Engineer: The target is bleomycin resistance protein: MEEYWNPMVPELSVSNFEESLNFYQNLLGFKIRNQRSNPDFAYLENEKAQIMLEQIHDTGWVTGELEYPLGRGVNFQIELTDISPILERLNAANVVLYREPNENWYDEGNVLSGQREFLVQDPDGYLLRFTQYLGEKPQVLY

The starting design is an 87-residue minibinder: MKLSKRQRKRNRKRYRKYMRRMRKLAGQRAATSDLNDRIRLIVQITQLHEAALRNAVTPQEKADADALFEVARNGRDPSALDLPSLN

Structure prediction before any mutation:
């Protein structure tokens, strides 16, 4: 049964598909929607976030020579309902984060809105920004 | 635009530190079959590669950083790799 396909889904060229799939699946909590081989490829999903991984291969769609870290100039914001399980698994696996968890409250006028986030690079250096909406709280206005 | 003599010396010291650490971790990655260890190590090695490149002054230093990273990414033992910038 076909599920919803996001209108935009990044496809990441990865140097070691087994390691990347394990990272996204077992540490980041993505599930496989579709997987194929020759080349190795997976369509991944976590809540509403969707990402494709494809093993780097000779006829891949790349616009030039790949230089590490991959994904220079972009980062992927991934909003989830609860980012704590991912953070706990990364910490238990001793994976070094790009930026430690922080909490921000933004002025929205009548309320402050809260967001918690951390950043981590995947095995090829693609930068992921995991965010969690914390709700709103009253702000005194005059 | 050229770095000052003091800046070049500082960058070279930092470069060597990151390269020695990356080589050590690359050796550990080549020696383990534990998938979680291999992933943890390559994430760290990737960050060290970035740090080494930021501090590389010469083309040889850049080439050595890239060569070491290639060996590490492929899970191979770096002990036989010739790294002129560290001699």
């Amino acid at each position: 049964m076909e599920e919803y396909w996001n209108p935009m889904v990044p496809e990441l060229s990865v140097s070691n598909f087994e390691e990347s799939l394990n990272f996204y699946q077992n540490l980041l909590g993505f599930k496989i929607r579709n997987q194929r081989s020759n080349p190795d490829f997976a369509y991944l999903e976590n809540e509403k976030a969707q990402i494709m991984l494809e093993q780097i291969h000779d006829t891949g769609w790349v616009t030039g020579e790949l230089e590490y870290p991959l994904g220079r100039g972009v980062n992927f914001q991934i909003e989830l309902t609860d980012i704590s399980p991912i953070l706990e698994r990364l910490n238990a696996a001793n994976v070094v984060l790009y930026r430690e968890p922080n909490e921000n409250w933004y002025d929205e006028g009548n309320v402050l809105s809260g967001q918690r986030e951390f950043l981590v690079q995947d095995p090829d250096g693609y930068l992921l920004r995991f965010t969690q909406y914390l709700g709103e709280k009253p702000q005194v206005l005059y | 635009m050229k770095l000052s003599k003091r800046q070049r010396k500082r960058n070279r010291k930092r470069y060597r530190k990151y390269m020695r650490r990356m080589r050590k971790l690359a050796g550990q990655r080549a020696a383990t079959s534990d998938l979680n260890d291999r992933i943890r190590l390559i994430v760290q090695i990737t960050q060290l590669h970035e740090a080494a490149l930021r501090n590389a002054v010469t083309p040889q230093e850049k080439a050595d950083a890239d060569a070491l990273f290639e060996v590490a990414r492929n899970g191979r033992d770096p002990s036989a790799l010739d790294l002129p910038s560290l001699n």

Where do they meet?

Analyst: Mostly along the binder's second helix. It crosses a target helix bearing Glu19 and Phe23, target loops around Val95 and Pro69, and the stretch around target Pro123. The binder's first helix also reaches Glu19, while its third rests against target Tyr68. All structures and outcomes here are computed, not measured.

Engineer: I need a binder at least as good as the start. Does Leu53 to Phe clear that bar?

Analyst: Yes, it is predicted to match it. This second-helix leucine only grazes target Tyr68 and Arg72, so there is probably little to lose. Phenylalanine finds no lasting contact, and binder Arg73 stops packing against target Ser15. The start remains the working design.

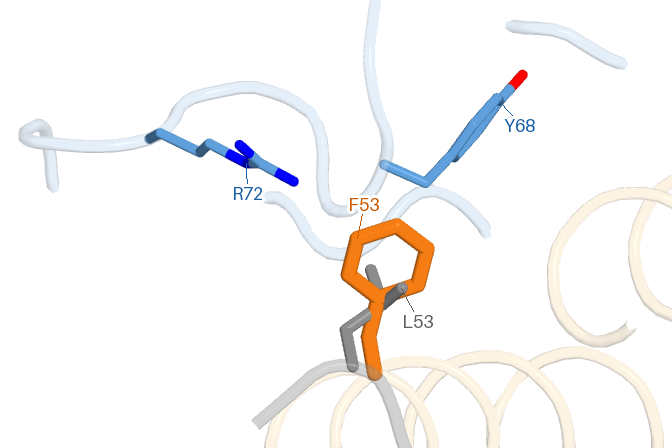
Leu53 to Phe near target Tyr68 and Arg72, with the old side chain gray, the new one orange and target residues blue. Dashes in these pictures mark polar contacts in a single prediction; the discussion ignores those that don't recur across predictions.

Engineer: Is Arg29 to Phe expected to enhance or reduce affinity?

Analyst: It is expected to reduce it sharply. Arg29, on the first helix, forms a salt bridge with target Glu19, and the variant has no reliable placement. An uncharged ring cannot replace that pairing, which likely explains the drop. Arginine stays.

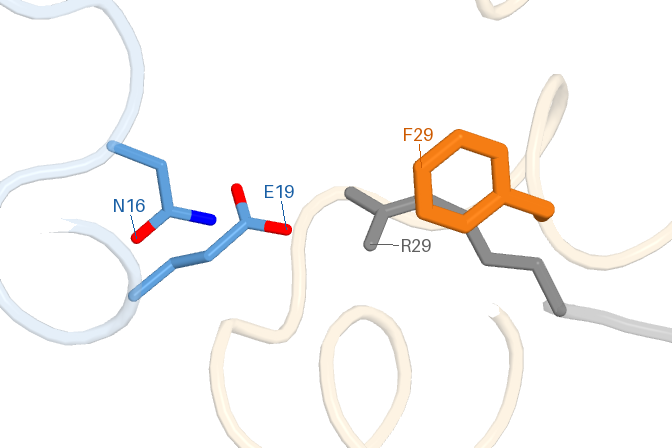
Arg29 to Phe, with target Asn16 and Glu19.

Engineer: Suppose Gln44 to Met, Glu50 to His and Arg73 to Pro were present. Would the binder be poorer?

Analyst: Yes, far poorer in the prediction, with no dependable pose. Originally Gln44 touches target Val96, while Glu50 and Arg73 hydrogen-bond to target Gln121 and Tyr68, respectively. Proline could also distort the third helix, but no single mutation can be blamed.

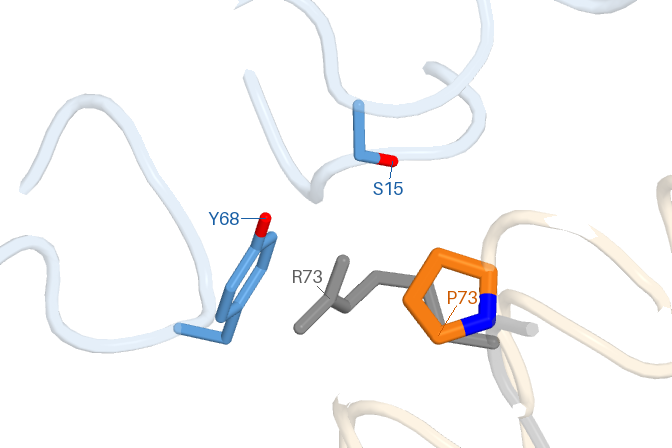
Arg73 to Pro, with target Ser15 and Tyr68.

Engineer: Does Arg38 to Lys with Arg73 to Ala improve recognition of the target?

Analyst: No, predicted recognition worsens greatly, and the binder's position becomes uncertain. Arg38, on the second helix, also forms a salt bridge with target Glu19. Lysine keeps the charge but changes its reach, while alanine removes the side chain lying against target Ser15 and Tyr68. Either could matter.

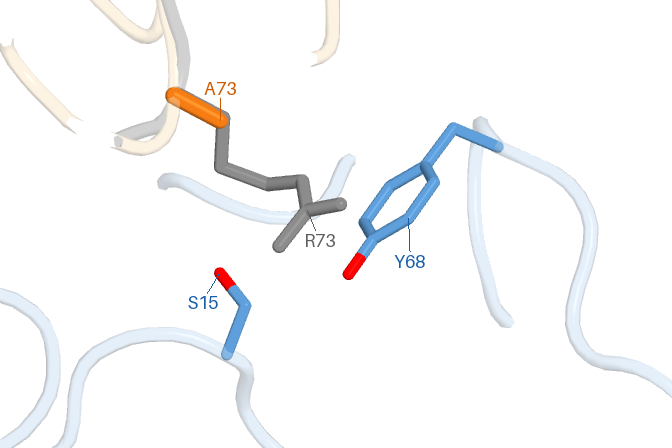
Arg73 to Ala, overlaid on the earlier pose, with target Ser15 and Tyr68.

Engineer: Does Gln44 to Ala with Asn74 to Asp at least equal the working design?

Analyst: Yes, and it is predicted to surpass it. Alanine only brushes target Val96, where glutamine packed, and third-helix position 74 has no stable target contact either way. The contacts don't explain the gain, though alanine's preference for helices might contribute. Both mutations carry forward.

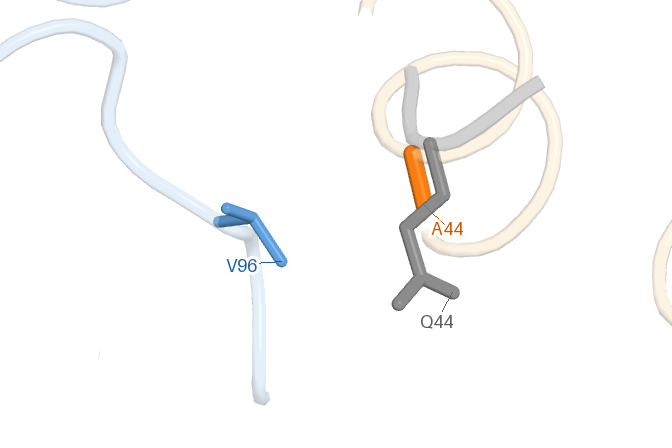
Gln44 to Ala, with target Val96.

Engineer: Should Asn36 to Met raise or lower affinity?

Analyst: It is expected to raise it. Asparagine at this second-helix position has no steady partner, whereas methionine settles against target Leu27 and Ala93. Its long, nonpolar side chain plausibly suits that hydrophobic patch. Binder Arg40 also gains contact with target Val95. Met36 joins the working design.

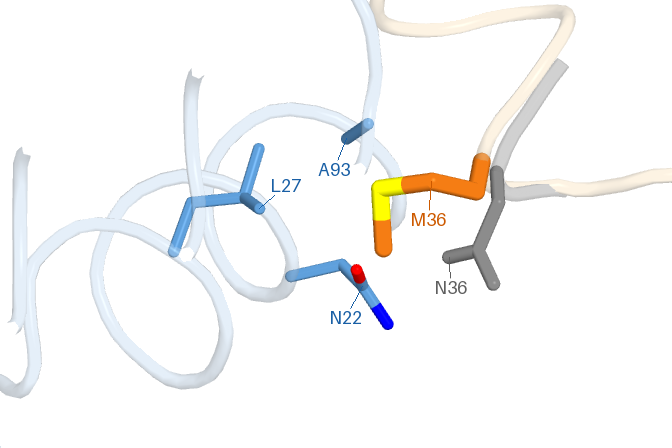
Asn36 to Met, with target Asn22, Leu27 and Ala93.

Engineer: Would Ala80 to Gly make this a poorer binder?

Analyst: No, it is predicted to be about as good as before. Neither residue engages the target from this loop, so the methyl group seems dispensable. The working design keeps alanine.

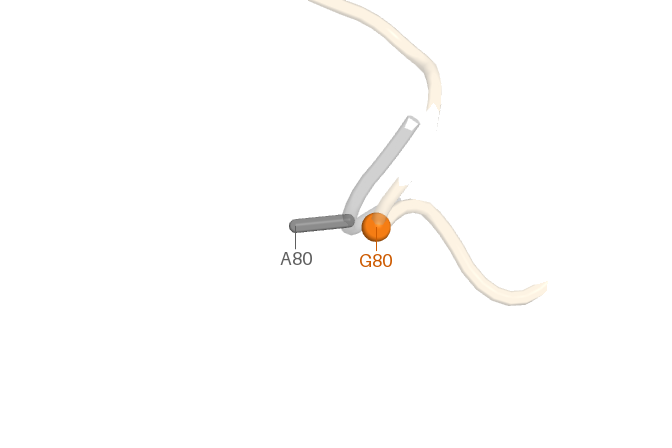
Ala80 to Gly, with no target residue near enough to draw.

Engineer: Do His49 to Tyr, Phe69 to Tyr and Ser85 to Thr improve recognition?

Analyst: Yes, modelled recognition improves. Binder position 49 shifts from target Tyr68 to Pro69, and binder position 69, on the third helix, adds Pro69 to its Tyr68 contact. Aromatic rings often pack well against proline, though no mutation is isolated here. Loop position 85 stays uninvolved.

Nearby, binder Thr46 trades its hydrogen bond to the target Pro123 backbone for packing against Pro69. Binder Gln47 gains contact with target Val96 and a hydrogen bond to the target Leu97 backbone. All three mutations are kept.

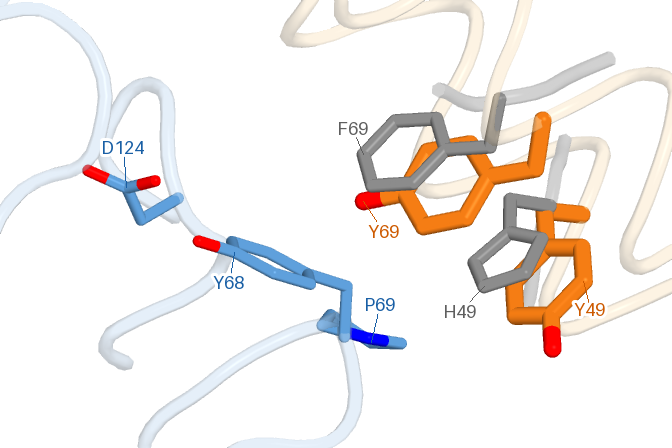
Phe69 to Tyr and His49 to Tyr, with target Tyr68, Pro69 and Asp124.

Engineer: Does Arg29 to Tyr with Val43 to His meet the working design's standard?

Analyst: No, it is predicted to fall far short, without a trustworthy pose. Tyrosine cannot keep the salt bridge to target Glu19, and the larger, more polar histidine may fit badly where valine meets target Val95. Given the phenylalanine result, losing Arg29 could be enough.

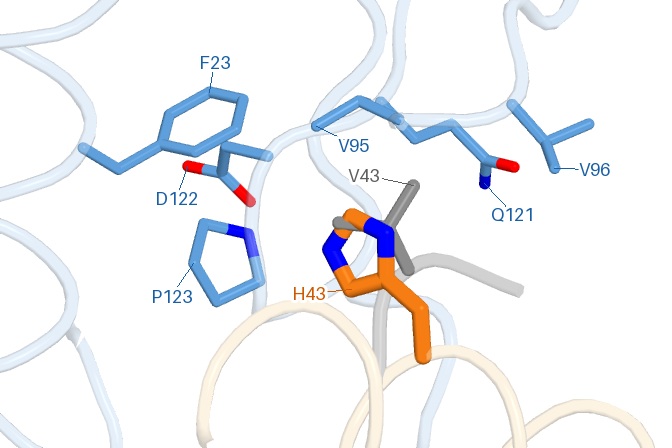
Val43 to His, with target Phe23, Val95 and Pro123 among its neighbors.

Engineer: Are Met36 to Leu, Arg40 to Asp and Tyr49 to Ile together affinity-enhancing or affinity-reducing?

Analyst: They are expected to be strongly reducing. The old residues cover target Leu27 and Ala93, Asn94 and Val95, and Pro69, respectively. Aspartate shortens position 40 and reverses its charge, while the other mutations reshape packing surfaces. With no convincing bound arrangement, the cause stays unresolved.

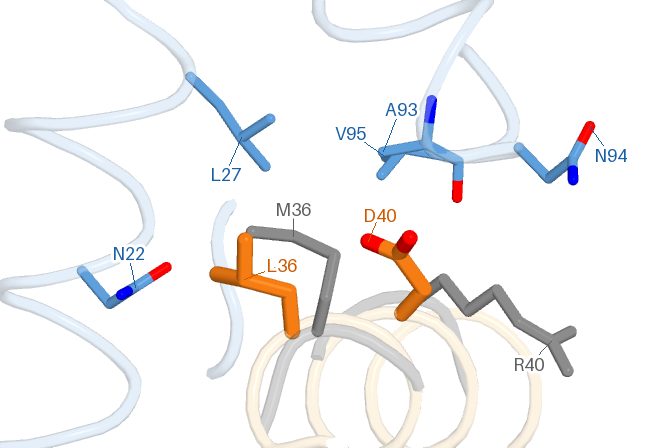
Arg40 to Asp and Met36 to Leu, overlaid on the earlier pose, with target Leu27, Ala93, Asn94 and Val95.

Engineer: Suppose Glu50 to Thr were present. Would binding suffer?

Analyst: No, predicted binding is about the same. Threonine gives up target Pro69 but keeps the hydrogen bond to target Gln121. Other changes may balance out: binder Val43 gains target Phe23 and Pro123, and binder Thr46 recovers its hydrogen bond, while binder Leu35, Thr46 and Gln47 shed some packing. Glu50 stays.

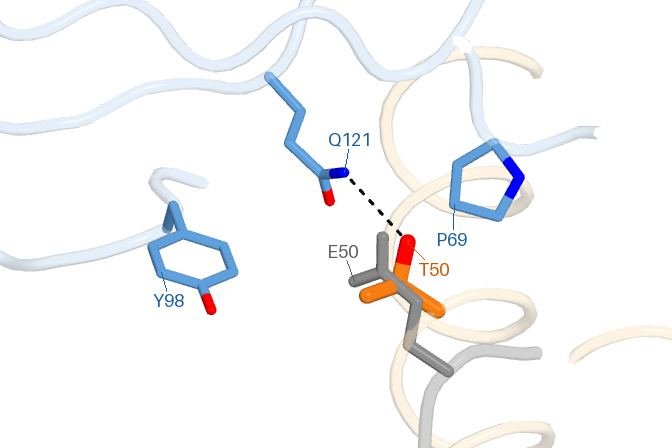
Glu50 to Thr, with target Pro69, Tyr98 and Gln121.

Engineer: Do Leu35 to Ile, Arg38 to Met and Ile39 to Glu confer better recognition?

Analyst: No, computed recognition is much worse, and no clear pose emerges. Leu35 and Ile39 normally lie along the target helix at Glu19 and Asn22, with Ile39 reaching target Phe23. Removing Arg38's salt bridge while adding a negative charge near Glu19 is a plausible cause.

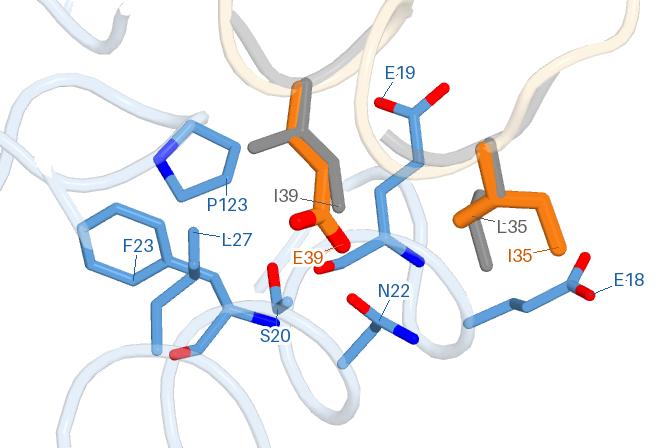
Ile39 to Glu and Leu35 to Ile, overlaid on the earlier pose, with target Glu18, Glu19, Asn22 and Phe23.

Engineer: I need to match the working design. Does Glu50 to Asp with Arg73 to Lys manage that?

Analyst: No, it is predicted to fall short. The shorter aspartate scarcely reaches target Pro69 and Gln121, losing the hydrogen bond that glutamate and threonine both make. That may outweigh the contacts of lysine, which retains target Tyr68 and adds a hydrogen bond to target Ser15 and a salt bridge to target Asp124.

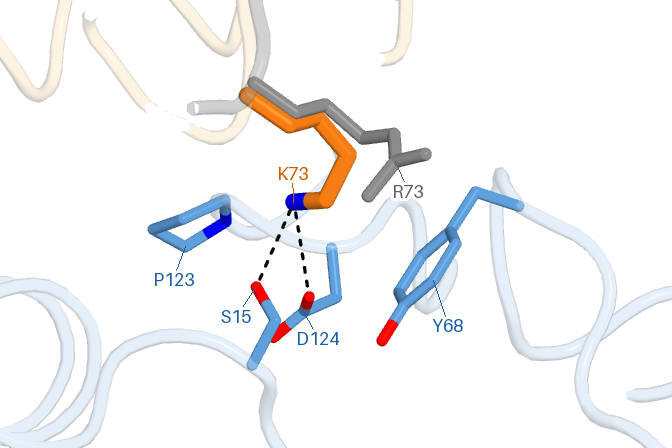
Arg73 to Lys, with target Ser15, Tyr68, Pro123 and Asp124.

Engineer: Is Thr46 to Met with Tyr69 to Phe expected to strengthen or weaken binding?

Analyst: It is expected to weaken it. Methionine keeps target Pro69 and adds target Asp124 and Gly125. However, binder Phe69 loses Pro69, and binder Tyr49 moves from Pro69 to target Tyr68. Aromatic packing on that proline may be worth more than methionine's extra reach.

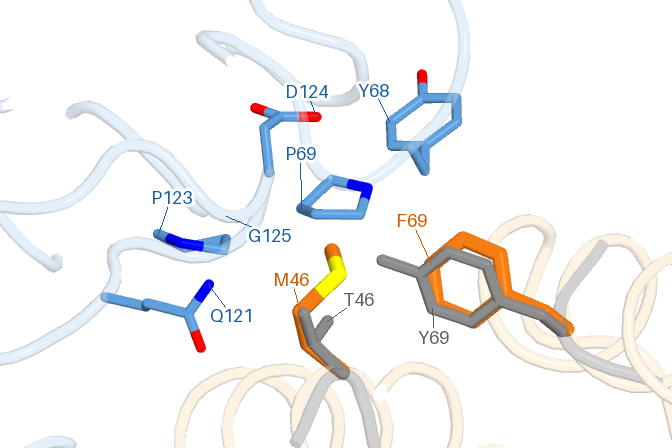
Thr46 to Met and Tyr69 to Phe, with target Tyr68, Pro69, Asp124 and Gly125.

Engineer: With Arg38 to Val alone, would the binder be poorer?

Analyst: Yes, it is predicted to be much poorer, and its placement is unreliable. Short, neutral valine cannot pair with target Glu19. This isolates position 38 and suggests its salt bridge matters even with binder Arg29 present.

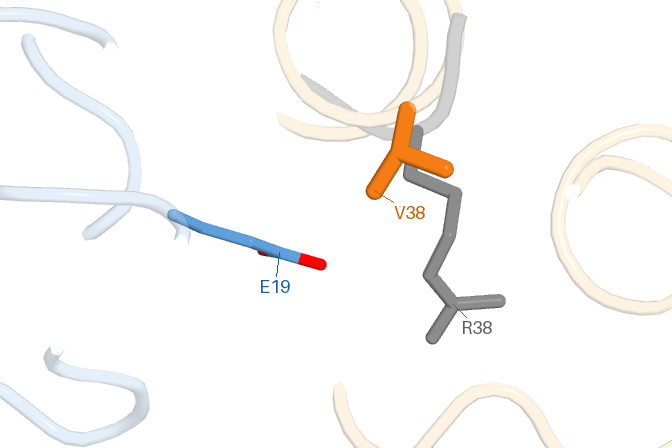
Arg38 to Val, overlaid on the earlier pose, with target Glu19.

Engineer: Does Met36 to Gln improve recognition?

Analyst: No, predicted recognition is essentially unaffected. Glutamine only skims methionine's target partners, Leu27 and Ala93, along with target Asn22 and Asn26. Hydrophobic packing therefore doesn't fully explain methionine's advantage over asparagine; length or helix preference may count too. Met36 stays.

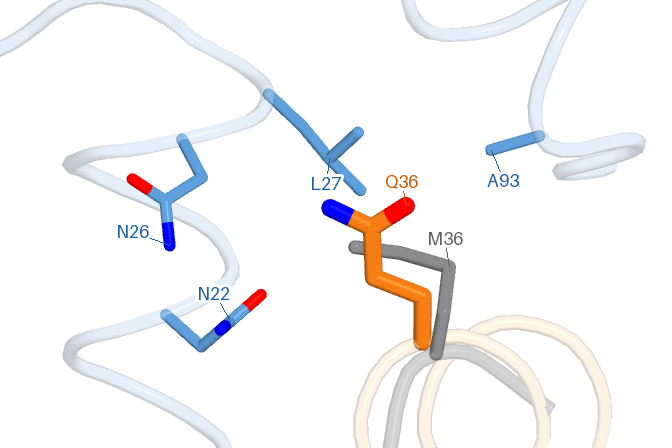
Met36 to Gln, with target Asn22, Asn26, Leu27 and Ala93.

Engineer: Does a variant with Ile42 to Glu, Glu50 to Leu and Arg73 to Tyr clear the bar?

Analyst: No, it is predicted to miss by a wide margin. Position 42 still touches target Pro123, but its new charge sits near target Glu19 and Asp124, probably repelling them. Leucine keeps target Pro69 but cannot hydrogen-bond to target Gln121, and binder Ile39 loses target Phe23. Tyrosine's new hydrogen bonds to target Ser15 and Asp124 apparently cannot compensate.

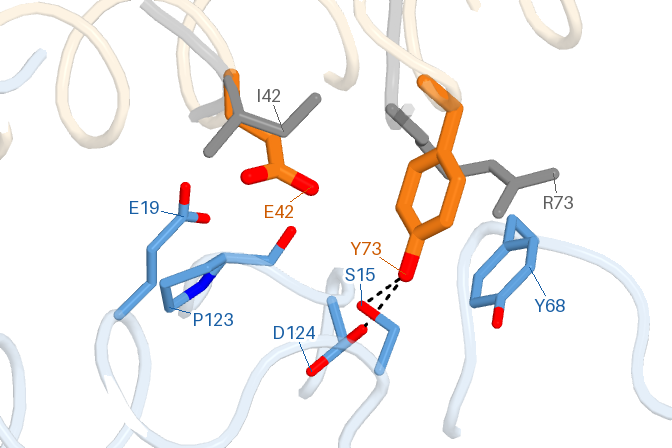
Arg73 to Tyr and Ile42 to Glu, with target Ser15, Glu19, Tyr68, Pro123 and Asp124.

Engineer: Would Ile42 to Ser with Tyr49 to Ala enhance or reduce affinity?

Analyst: A reduction is expected. The positions still touch target Pro123 and Pro69, respectively, and serine adds a hydrogen bond to target Glu19, but smaller side chains probably bury less surface. Among other shifts, binder Arg40 leaves target Val95, and binder Gln47 moves its hydrogen bond along the target backbone from Leu97 to Val96.

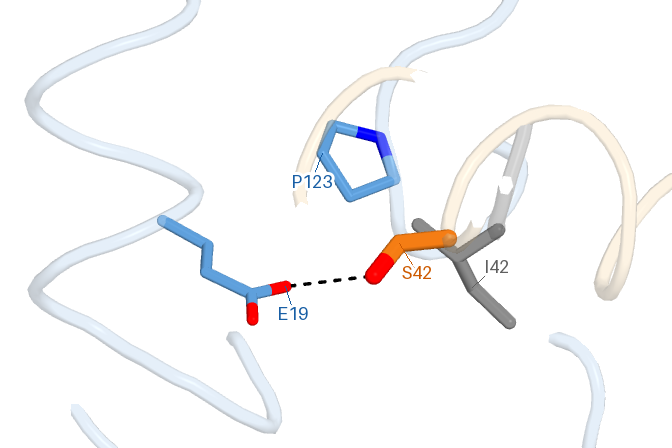
Ile42 to Ser, with target Glu19 and Pro123.

Engineer: Suppose Ile39 to Val, Val43 to Asn and Gln47 to Asn were present. Would binding be poorer?

Analyst: Yes, predicted binding is far poorer. Position 39 loses target Asn22, position 47 loses its hydrogen bond to target Leu97, and binder Arg40 loses target Val95. Asn43 still touches Val95 and adds hydrogen bonds to the target backbone at Val96 and Gln121, but these may not repay burying a polar group.

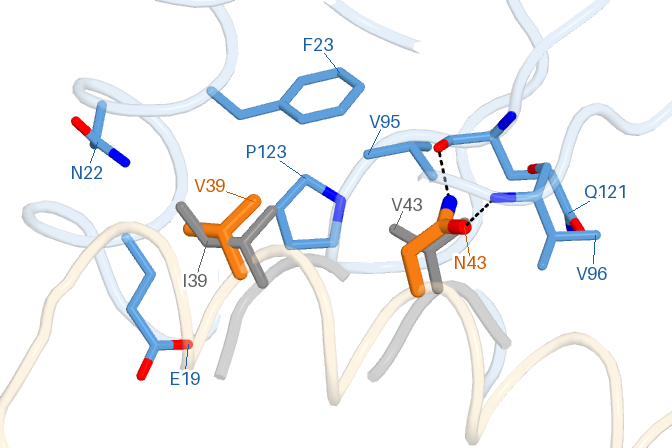
Ile39 to Val and Val43 to Asn, with target Asn22, Phe23, Val95, Val96 and Gln121.

Engineer: Which design is best overall?

Analyst: The one carrying Asn36 to Met, Gln44 to Ala, His49 to Tyr, Phe69 to Tyr, Asn74 to Asp and Ser85 to Thr. It ranks far above the start, with a confidently predicted interface.

Its sequence is: MKLSKRQRKRNRKRYRKYMRRMRKLAGQRAATSDLMDRIRLIVAITQLYEAALRNAVTPQEKADADALYEVARDGRDPSALDLPTLN

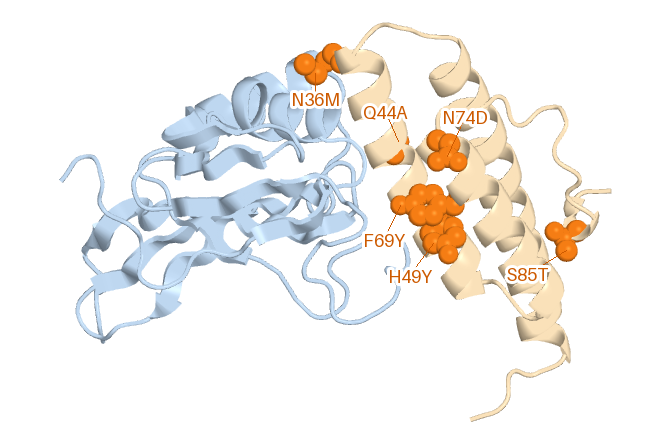
The final complex, with the target pale blue, the binder pale orange and side chains that differ from the start as orange spheres.

Engineer: What does this target want from a binder?

Analyst: Most clearly, the predictions favor arginines at binder positions 29 and 38, paired with target Glu19. Combined mutations also point to nonpolar side chains at binder positions 39, 42 and 43, against target Phe23, Pro123 and Val95, and to tyrosines at binder positions 49 and 69 around target Pro69. Binder position 36 accepts methionine or glutamine, and position 50 seems to need a hydrogen bond to target Gln121, from glutamate or threonine.

The predictions disfavor replacing either arginine, placing acidic groups near target Glu19 and Asp124, and making the second helix's nonpolar face smaller or more polar, even when that adds hydrogen bonds.